# Recognizing a bacterial Roadblock/LAMTOR2 domain with a minibinder

The site on this bacterial Roadblock/LAMTOR2 domain-containing protein mixes hydrophobic side chains with aspartates and exposed backbone. A partner must cover the nonpolar surface while satisfying the polar groups beside it. Nothing here has been made or assayed, so all structures and binding effects are computed predictions.

Target sequence: MPGLKDELQEVLTHLKRSAPEIKSSAFVSLDGLMLASALPSSTDEDAIAAMSATVLGLGERTTREFAVGELEQVYFKGGGGYIILQAAGDDGVLVAVTDESAKLGILFLLLSRTAEEIRIIVNRAIAPKVPPPPPQPEDRSSGPATGQSPSPWSP

Starting minibinder: SYSIETLVRVLREFAREHYGGTKRGERFFLWMKRILRQKGPEAMFNLFYNENADDGEAIALFLRLLREA

Computed backbone of the complex, before any changes:
């Protein structure tokens, strides 16, 4: 069964196909864990993940301080292109690195749609599942009814 | 049921054992802890399973740590 990483990797692959000006991409949790990447093999993924989470946090604080609503995007323009960080709510940040031919308005729309696809994938991965509960150290006294949780890790 | 504090300890020990104290392990722990605190134990369990679905050793370790807690 494909895991969360495999589903997210396919999203990044489709994104590259839809926008060839995207040279690199990644999806990073708010905690700095890279969950999927389409980056050059020499890339320090841990450093990029930590930096992306930090930038997102600063952006969220800044938009709140100036009362302009929830953060949607942060971008950096360099001489060779753009780095765009698209917020994906509580699930993380979608990072895209582009060449200078990128049209930001079009990319913001595409990245926003892609981020929503990612949120759907992550929410499915969190959704309740059905497993037997593990043994619990305190369960002998609780005696709650048999309406057992369907989670794989449920007590 | 397990307390939140017990689950946090289990997650920390899992990350230490499975990832060997790497930065990746530390970030995995923080991610699972945040999901646990924000969305509850069931969401954390489901995410753990989906992230480690093809890693039977990870699942076995986590189940053992839960049992010993």
């Amino acid at each position: 069964m494909p895991g969360l990483k495999d589903e997210l990797q396919e999203v990044l692959t489709h994104l590259k196909r839809s926008a060839p000006e995207i040279k690199s991409s990644a999806f990073v949790s708010l905690d700095g864990l890279m969950l999927a990447s389409a980056l050059p093999s020499s890339t320090d993924e841990d450093a990029i993940a930590a930096m992306s989470a930090t930038v997102l946090g600063l952006g969220e604080r800044t938009t709140r301080e100036f009362a302009v609503g929830e953060l949607e995007q942060v971008y950096f323009k360099g001489g060779g292109g753009y780095i765009i960080l698209q917020a994906a709510g509580d699930d993380g940040v979608l990072v895209a690195v582009t060449d200078e031919s990128a049209k930001l308005g079009i990319l913001f729309l595409l990245l926003s749609r892609t981020a929503e696809e990612i949120r759907i994938i992550v929410n499915r991965a969190i959704a309740p599942k059905v497993p037997p509960p593990p043994p619990q150290p305190e369960d002998r006294s609780s005696g709650p009814a048999t309406g057992q949780s369907p989670s794989p890790w449920s007590p | 049921s397990y307390s939140i504090e017990t689950l946090v300890r289990v997650l920390r020990e899992f990350a230490r054992e499975h990832y060997g104290g790497t930065k990746r392990g530390e970030r995995f722990f923080l991610w699972m802890k945040r999901i646990l605190r924000q969305k509850g134990p069931e969401a954390m369990f489901n995410l753990f399973y989906n992230e480690n679905a093809d890693d039977g050793e990870a699942i076995a370790l986590f189940l053992r740590l839960l049992r010993e807690a």

The binder's second helix lies along target S29 to L35, and its third meets target A125 to P128. Each step makes replacements in the template, the best binder so far, and is compared with it.

## Step 1. L63Y and R67M

Binder L63 and R67, in the fourth helix, make no steady target contact. Replacing both is predicted to be neutral. Y63 stays free, and M67 only grazes target P135.

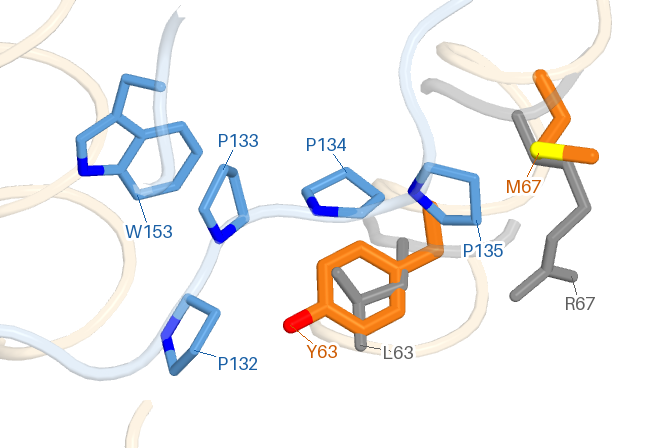
L63Y and R67M near target P132 to P135 and W153, with old side chains gray, new ones orange and target residues blue. Throughout, dashed lines are the polar contacts of just the one model drawn; the discussion ignores those that don't recur across predictions.

## Step 2. R34K and I59E

In the second helix, binder R34 rests on target L30 and D31, forms a salt bridge with D31 and hydrogen-bonds to the D90 backbone. Binder I59 has no steady contact. The prediction for this pair is deleterious, and no reliable pose emerges. Lysine may not reproduce arginine's spread of hydrogen bonds, although E59 could also be responsible.

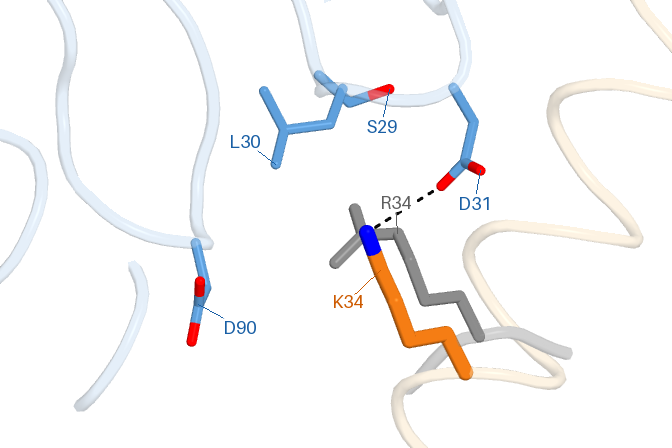
R34K beside target S29, L30, D31 and D90.

## Step 3. L63V and A69Q

Neither binder L63 nor the terminal A69 holds the target. The predicted effect is neutral, and the new side chains likewise stay out of the interface.

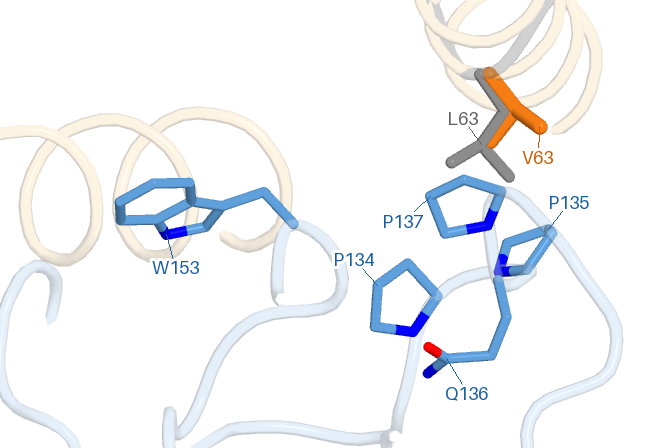
L63V near target P134 to P137 and W153.

## Step 4. L47R and Y49I

In the third helix, binder L47 lies against target I126, while Y49 lacks a steady partner. Together the replacements are predicted to be strongly deleterious. The complex cannot be placed with confidence. A charge against isoleucine is a plausible cause, but Y49I may contribute.

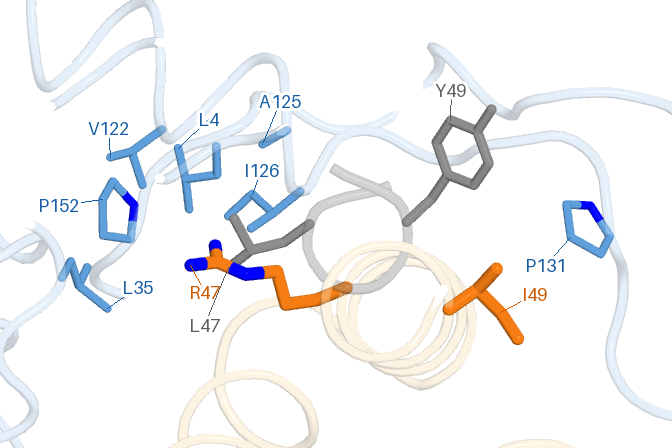
L47R and Y49I with target residues including L4, L35, V122 and I126.

## Step 5. W31F

Binder W31, in the second helix, covers target L4, S29, D31, L33 and L35. Phenylalanine is predicted to be beneficial and enters the template. It gives up L4 but keeps the rest, suggesting that a smaller ring fits this patch more comfortably.

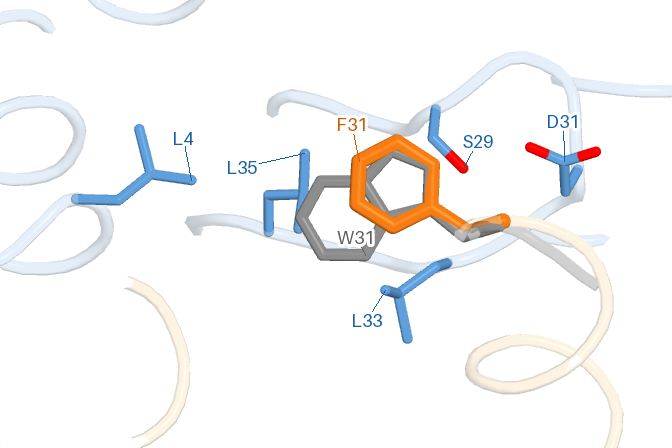
W31F among target L4, S29, D31, L33 and L35.

## Step 6. K39R and L63R

Binder K39, in the second helix, leans on target I126, and binder L63 has no steady contact. The pair is predicted to be beneficial, and both are carried forward.

R39 keeps I126 while adding a salt bridge to target D91 and a hydrogen bond to N123. Binder R34 also pairs with D91, losing its bond to the D90 backbone, and binder I35 reaches I126. Since R63 stays free, the branched guanidinium of R39 is the likelier source of the gain, though the two are not separated here.

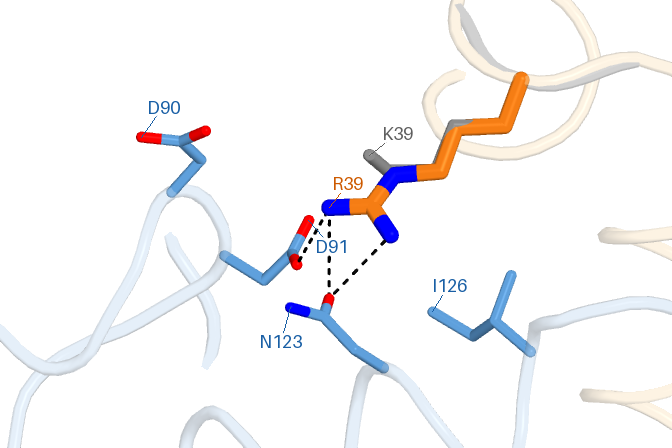
K39R near target D90, D91, N123 and I126, with the old binder superposed on the new pose.

## Step 7. I35Y

Binder I35 sits against target I126. Tyrosine here is predicted to be deleterious. It touches target V122 and I126 and hydrogen-bonds to D91, but binder R34 loses its D91 salt bridge, returning to the D90 backbone, and binder R24 loses its bond to the target M34 backbone. The bulky ring apparently disrupts more than it adds.

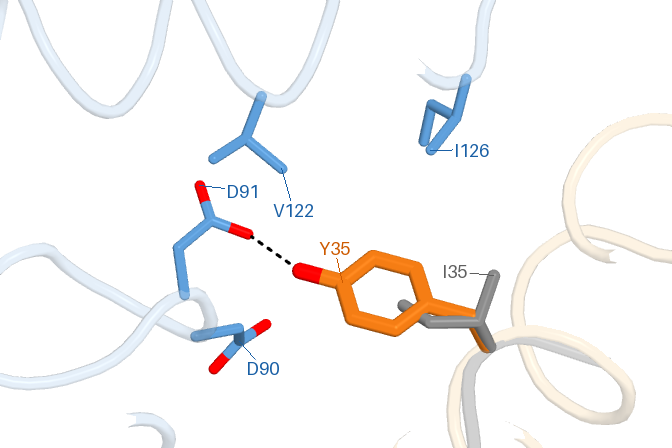
I35Y near target D90, D91, V122 and I126, with the old binder superposed on the new pose.

## Step 8. D54H

Binder D54, in a loop, lies near the like charge of target D6. Histidine is predicted to be neutral, so the aspartate stays. H54 hydrogen-bonds to D6, but at an edge where water probably competes, this may be worth little.

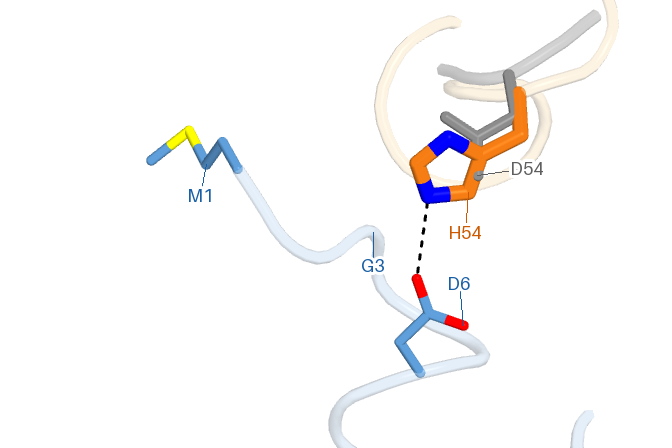
D54H near target M1, G3 and D6.

## Step 9. E51M

Binder E51, in the third helix, only brushes target L4 and L35. The prediction for methionine is strongly beneficial, and it joins the template. M51 settles against L35. A flexible nonpolar chain probably suits this leucine surface better than a carboxylate, which is costly to strip of water.

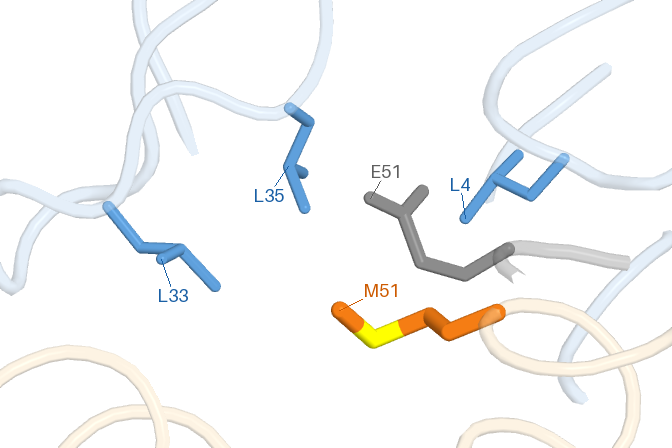
E51M beside target L4, L33 and L35.

## Step 10. R39E and L47K

Binder R39 engages target D91, N123 and I126, and binder L47 also touches I126. This combination is predicted to be strongly deleterious, leaving no dependable pose. Either replacement could be at fault: glutamate would repel D91, and lysine would bring charge to a hydrophobic contact.

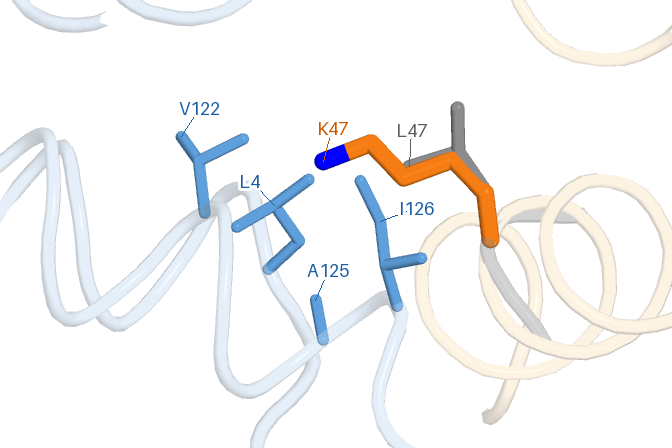
L47K near target L4, V122, A125 and I126, with the variant superposed on the earlier pose.

## Step 11. N52F

Binder N52, in the third helix, has no lasting target contact. A neutral result is predicted for phenylalanine. The pose shifts, but the ring finds no partner.

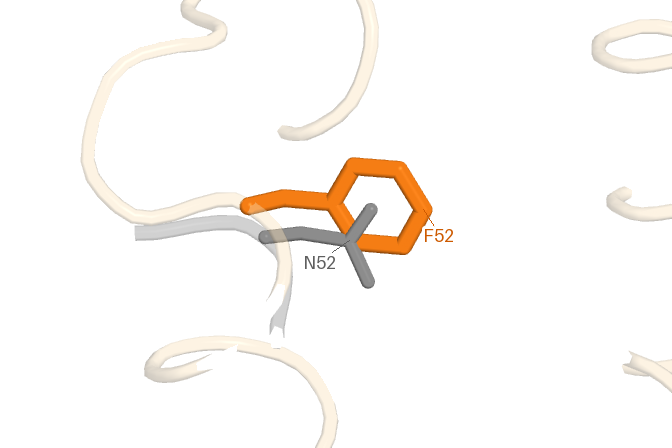
N52F, with no target residue close enough to draw.

## Step 12. Y2F

Binder Y2 makes no steady contact in the current template. Removing its hydroxyl is predicted to be neutral, and F2 remains unengaged.

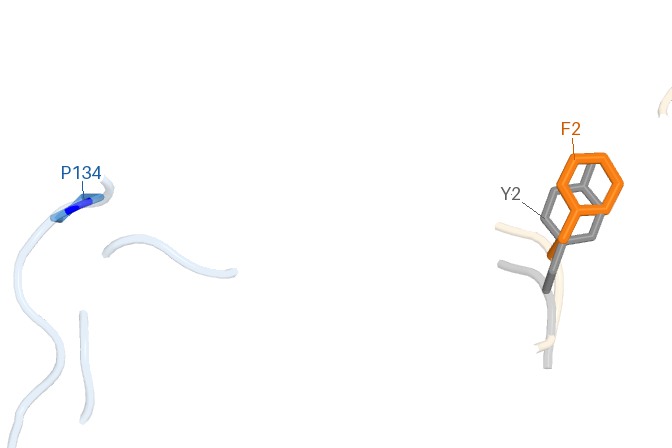
Y2F near target P134.

## Step 13. R34M and A53R

Binder R34 touches target L30, bridges D31 and D91 and bonds to the D91 backbone. Binder A53 skims target M1 and G3. Replacing both is predicted to be strongly deleterious.

M34 retains only L30, binder F31 loses target D31, and R53 merely skims the target's amino terminus. The vanished polar network is the likely explanation, though R53 cannot be excluded.

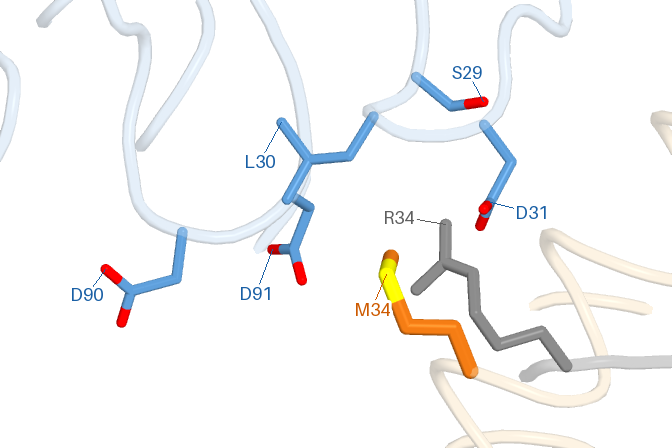
R34M beside target S29, L30, D31, D90 and D91.

## Step 14. L47H

Binder L47, the neighbor of target I126, is now replaced alone. Histidine is predicted to be strongly deleterious and yields no trustworthy pose. As with arginine and lysine in steps 4 and 10, a polar side chain probably suits this hydrophobic contact poorly.

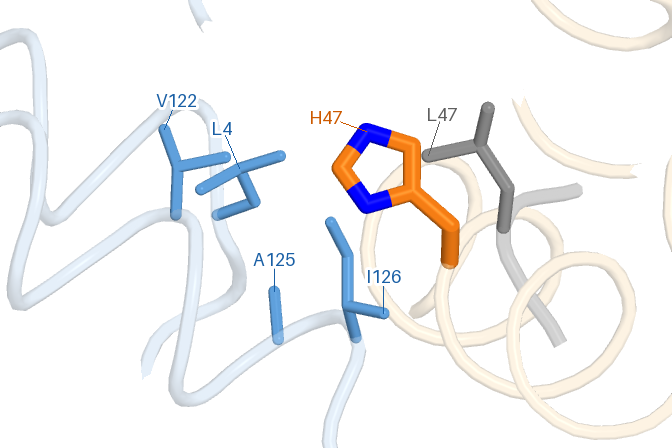
L47H near target L4, V122, A125 and I126.

## Step 15. F28T

Binder F28, in the second helix, rests on target L33. Threonine proves neutral in the prediction. It hardly reaches L33, and binder M51 loses target L35, so the contacts do not explain this tolerance.

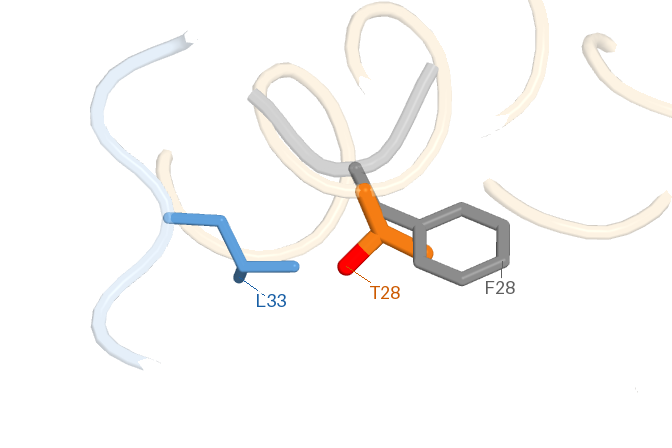
F28T beside target L33.

## Step 16. R27I

Binder R27 lies along target G32 and L33 and hydrogen-bonds to the G32 backbone. A strongly deleterious effect is predicted for isoleucine. I27 touches target D31, G32 and L33 but cannot make that bond. Binder R24 trades target L33 and M34 for a salt bridge with D46, and binder F28 leaves L33. The missing bond may have held this part of the helix in register.

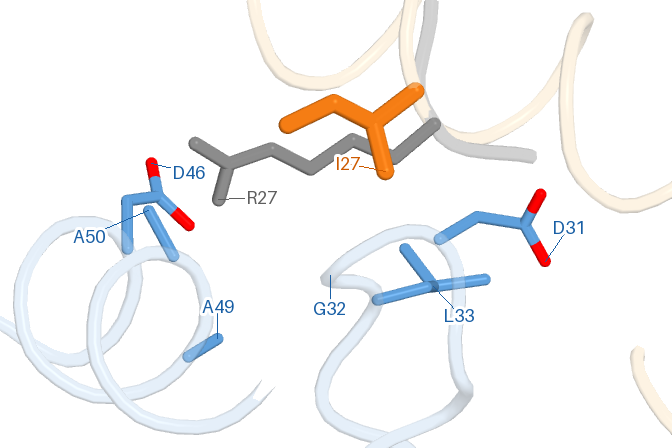
R27I with target D31, G32, L33, D46, A49 and A50.

## Step 17. F31W and R39K

These replacements restore starting residues. Binder F31 covers target S29, D31, L33 and L35, while binder R39 engages target D91, N123 and I126. The reversal is predicted to be strongly deleterious. W31 touches the same residues as phenylalanine, but K39 keeps only I126. Lost polar contacts and a poorer ring fit may both contribute, consistent with steps 5 and 6.

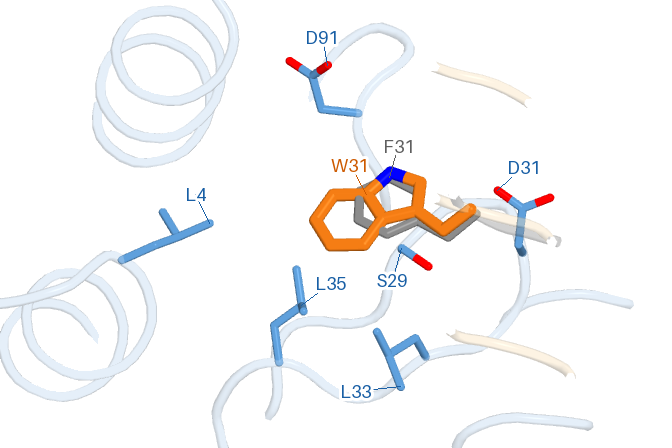
F31W with target L4, S29, D31, L33, L35 and D91.

## Step 18. R27H and F45Y

Binder R27 bonds to the target G32 backbone and touches G32 and L33, while binder F45 now has no steady contact. The pair is predicted to be neutral, leaving the template unchanged. Y45 stays free, and H27 preserves both the packing and the hydrogen bond. Set beside step 16, this suggests that the donor matters more than a full positive charge.

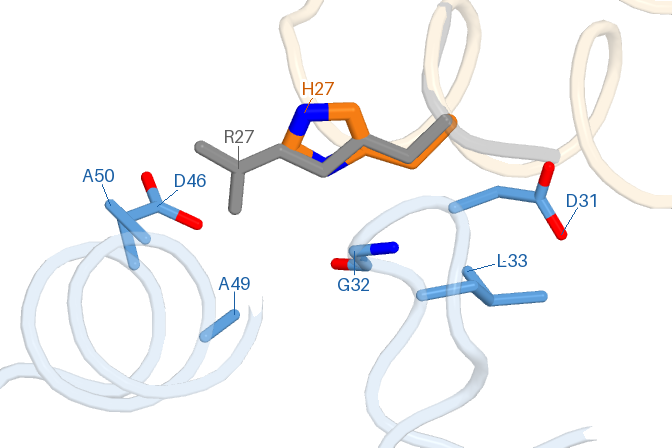
R27H with target D31, G32, L33, D46, A49 and A50.

## What the target asks of a binder

The best design carries W31F, K39R, E51M and L63R. It has a confidently modelled interface and is predicted to be far better than the start.

Final minibinder: SYSIETLVRVLREFAREHYGGTKRGERFFLFMKRILRQRGPEAMFNLFYNMNADDGEAIALFRRLLREA

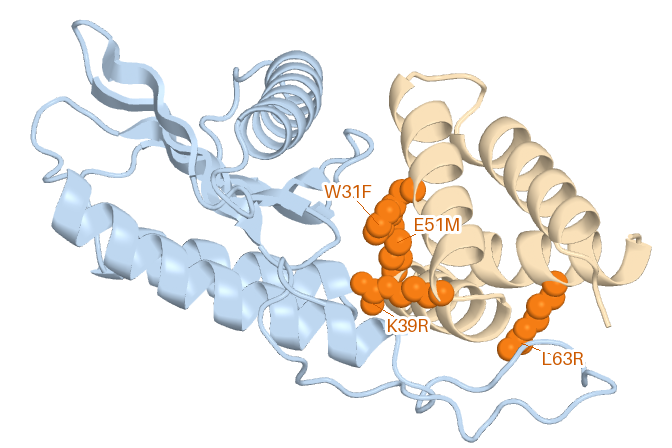
The final complex, with the target pale blue, the binder pale orange and side chains that differ from the start as orange spheres.

The predictions favor well-fitted nonpolar side chains against the target's hydrophobic surface: phenylalanine at binder position 31 over target L33 and L35, methionine at 51 against L35, and isoleucine at 35 and leucine at 47 against I126.

Around these, they favor arginine at binder position 34 for target D31 and D91, arginine at 39 for D91 and N123, and a hydrogen-bond donor at 27 for the G32 backbone. Binder R24, N46 and N50 also bond to the target backbone, but their importance is untested.

The predictions argue against larger rings at binder positions 31 and 35, polar or charged side chains at 47, a carboxylate at 51, and removing the donor at 27. Giving up either arginine at 34 or 39 also looks costly, although that evidence comes from paired replacements.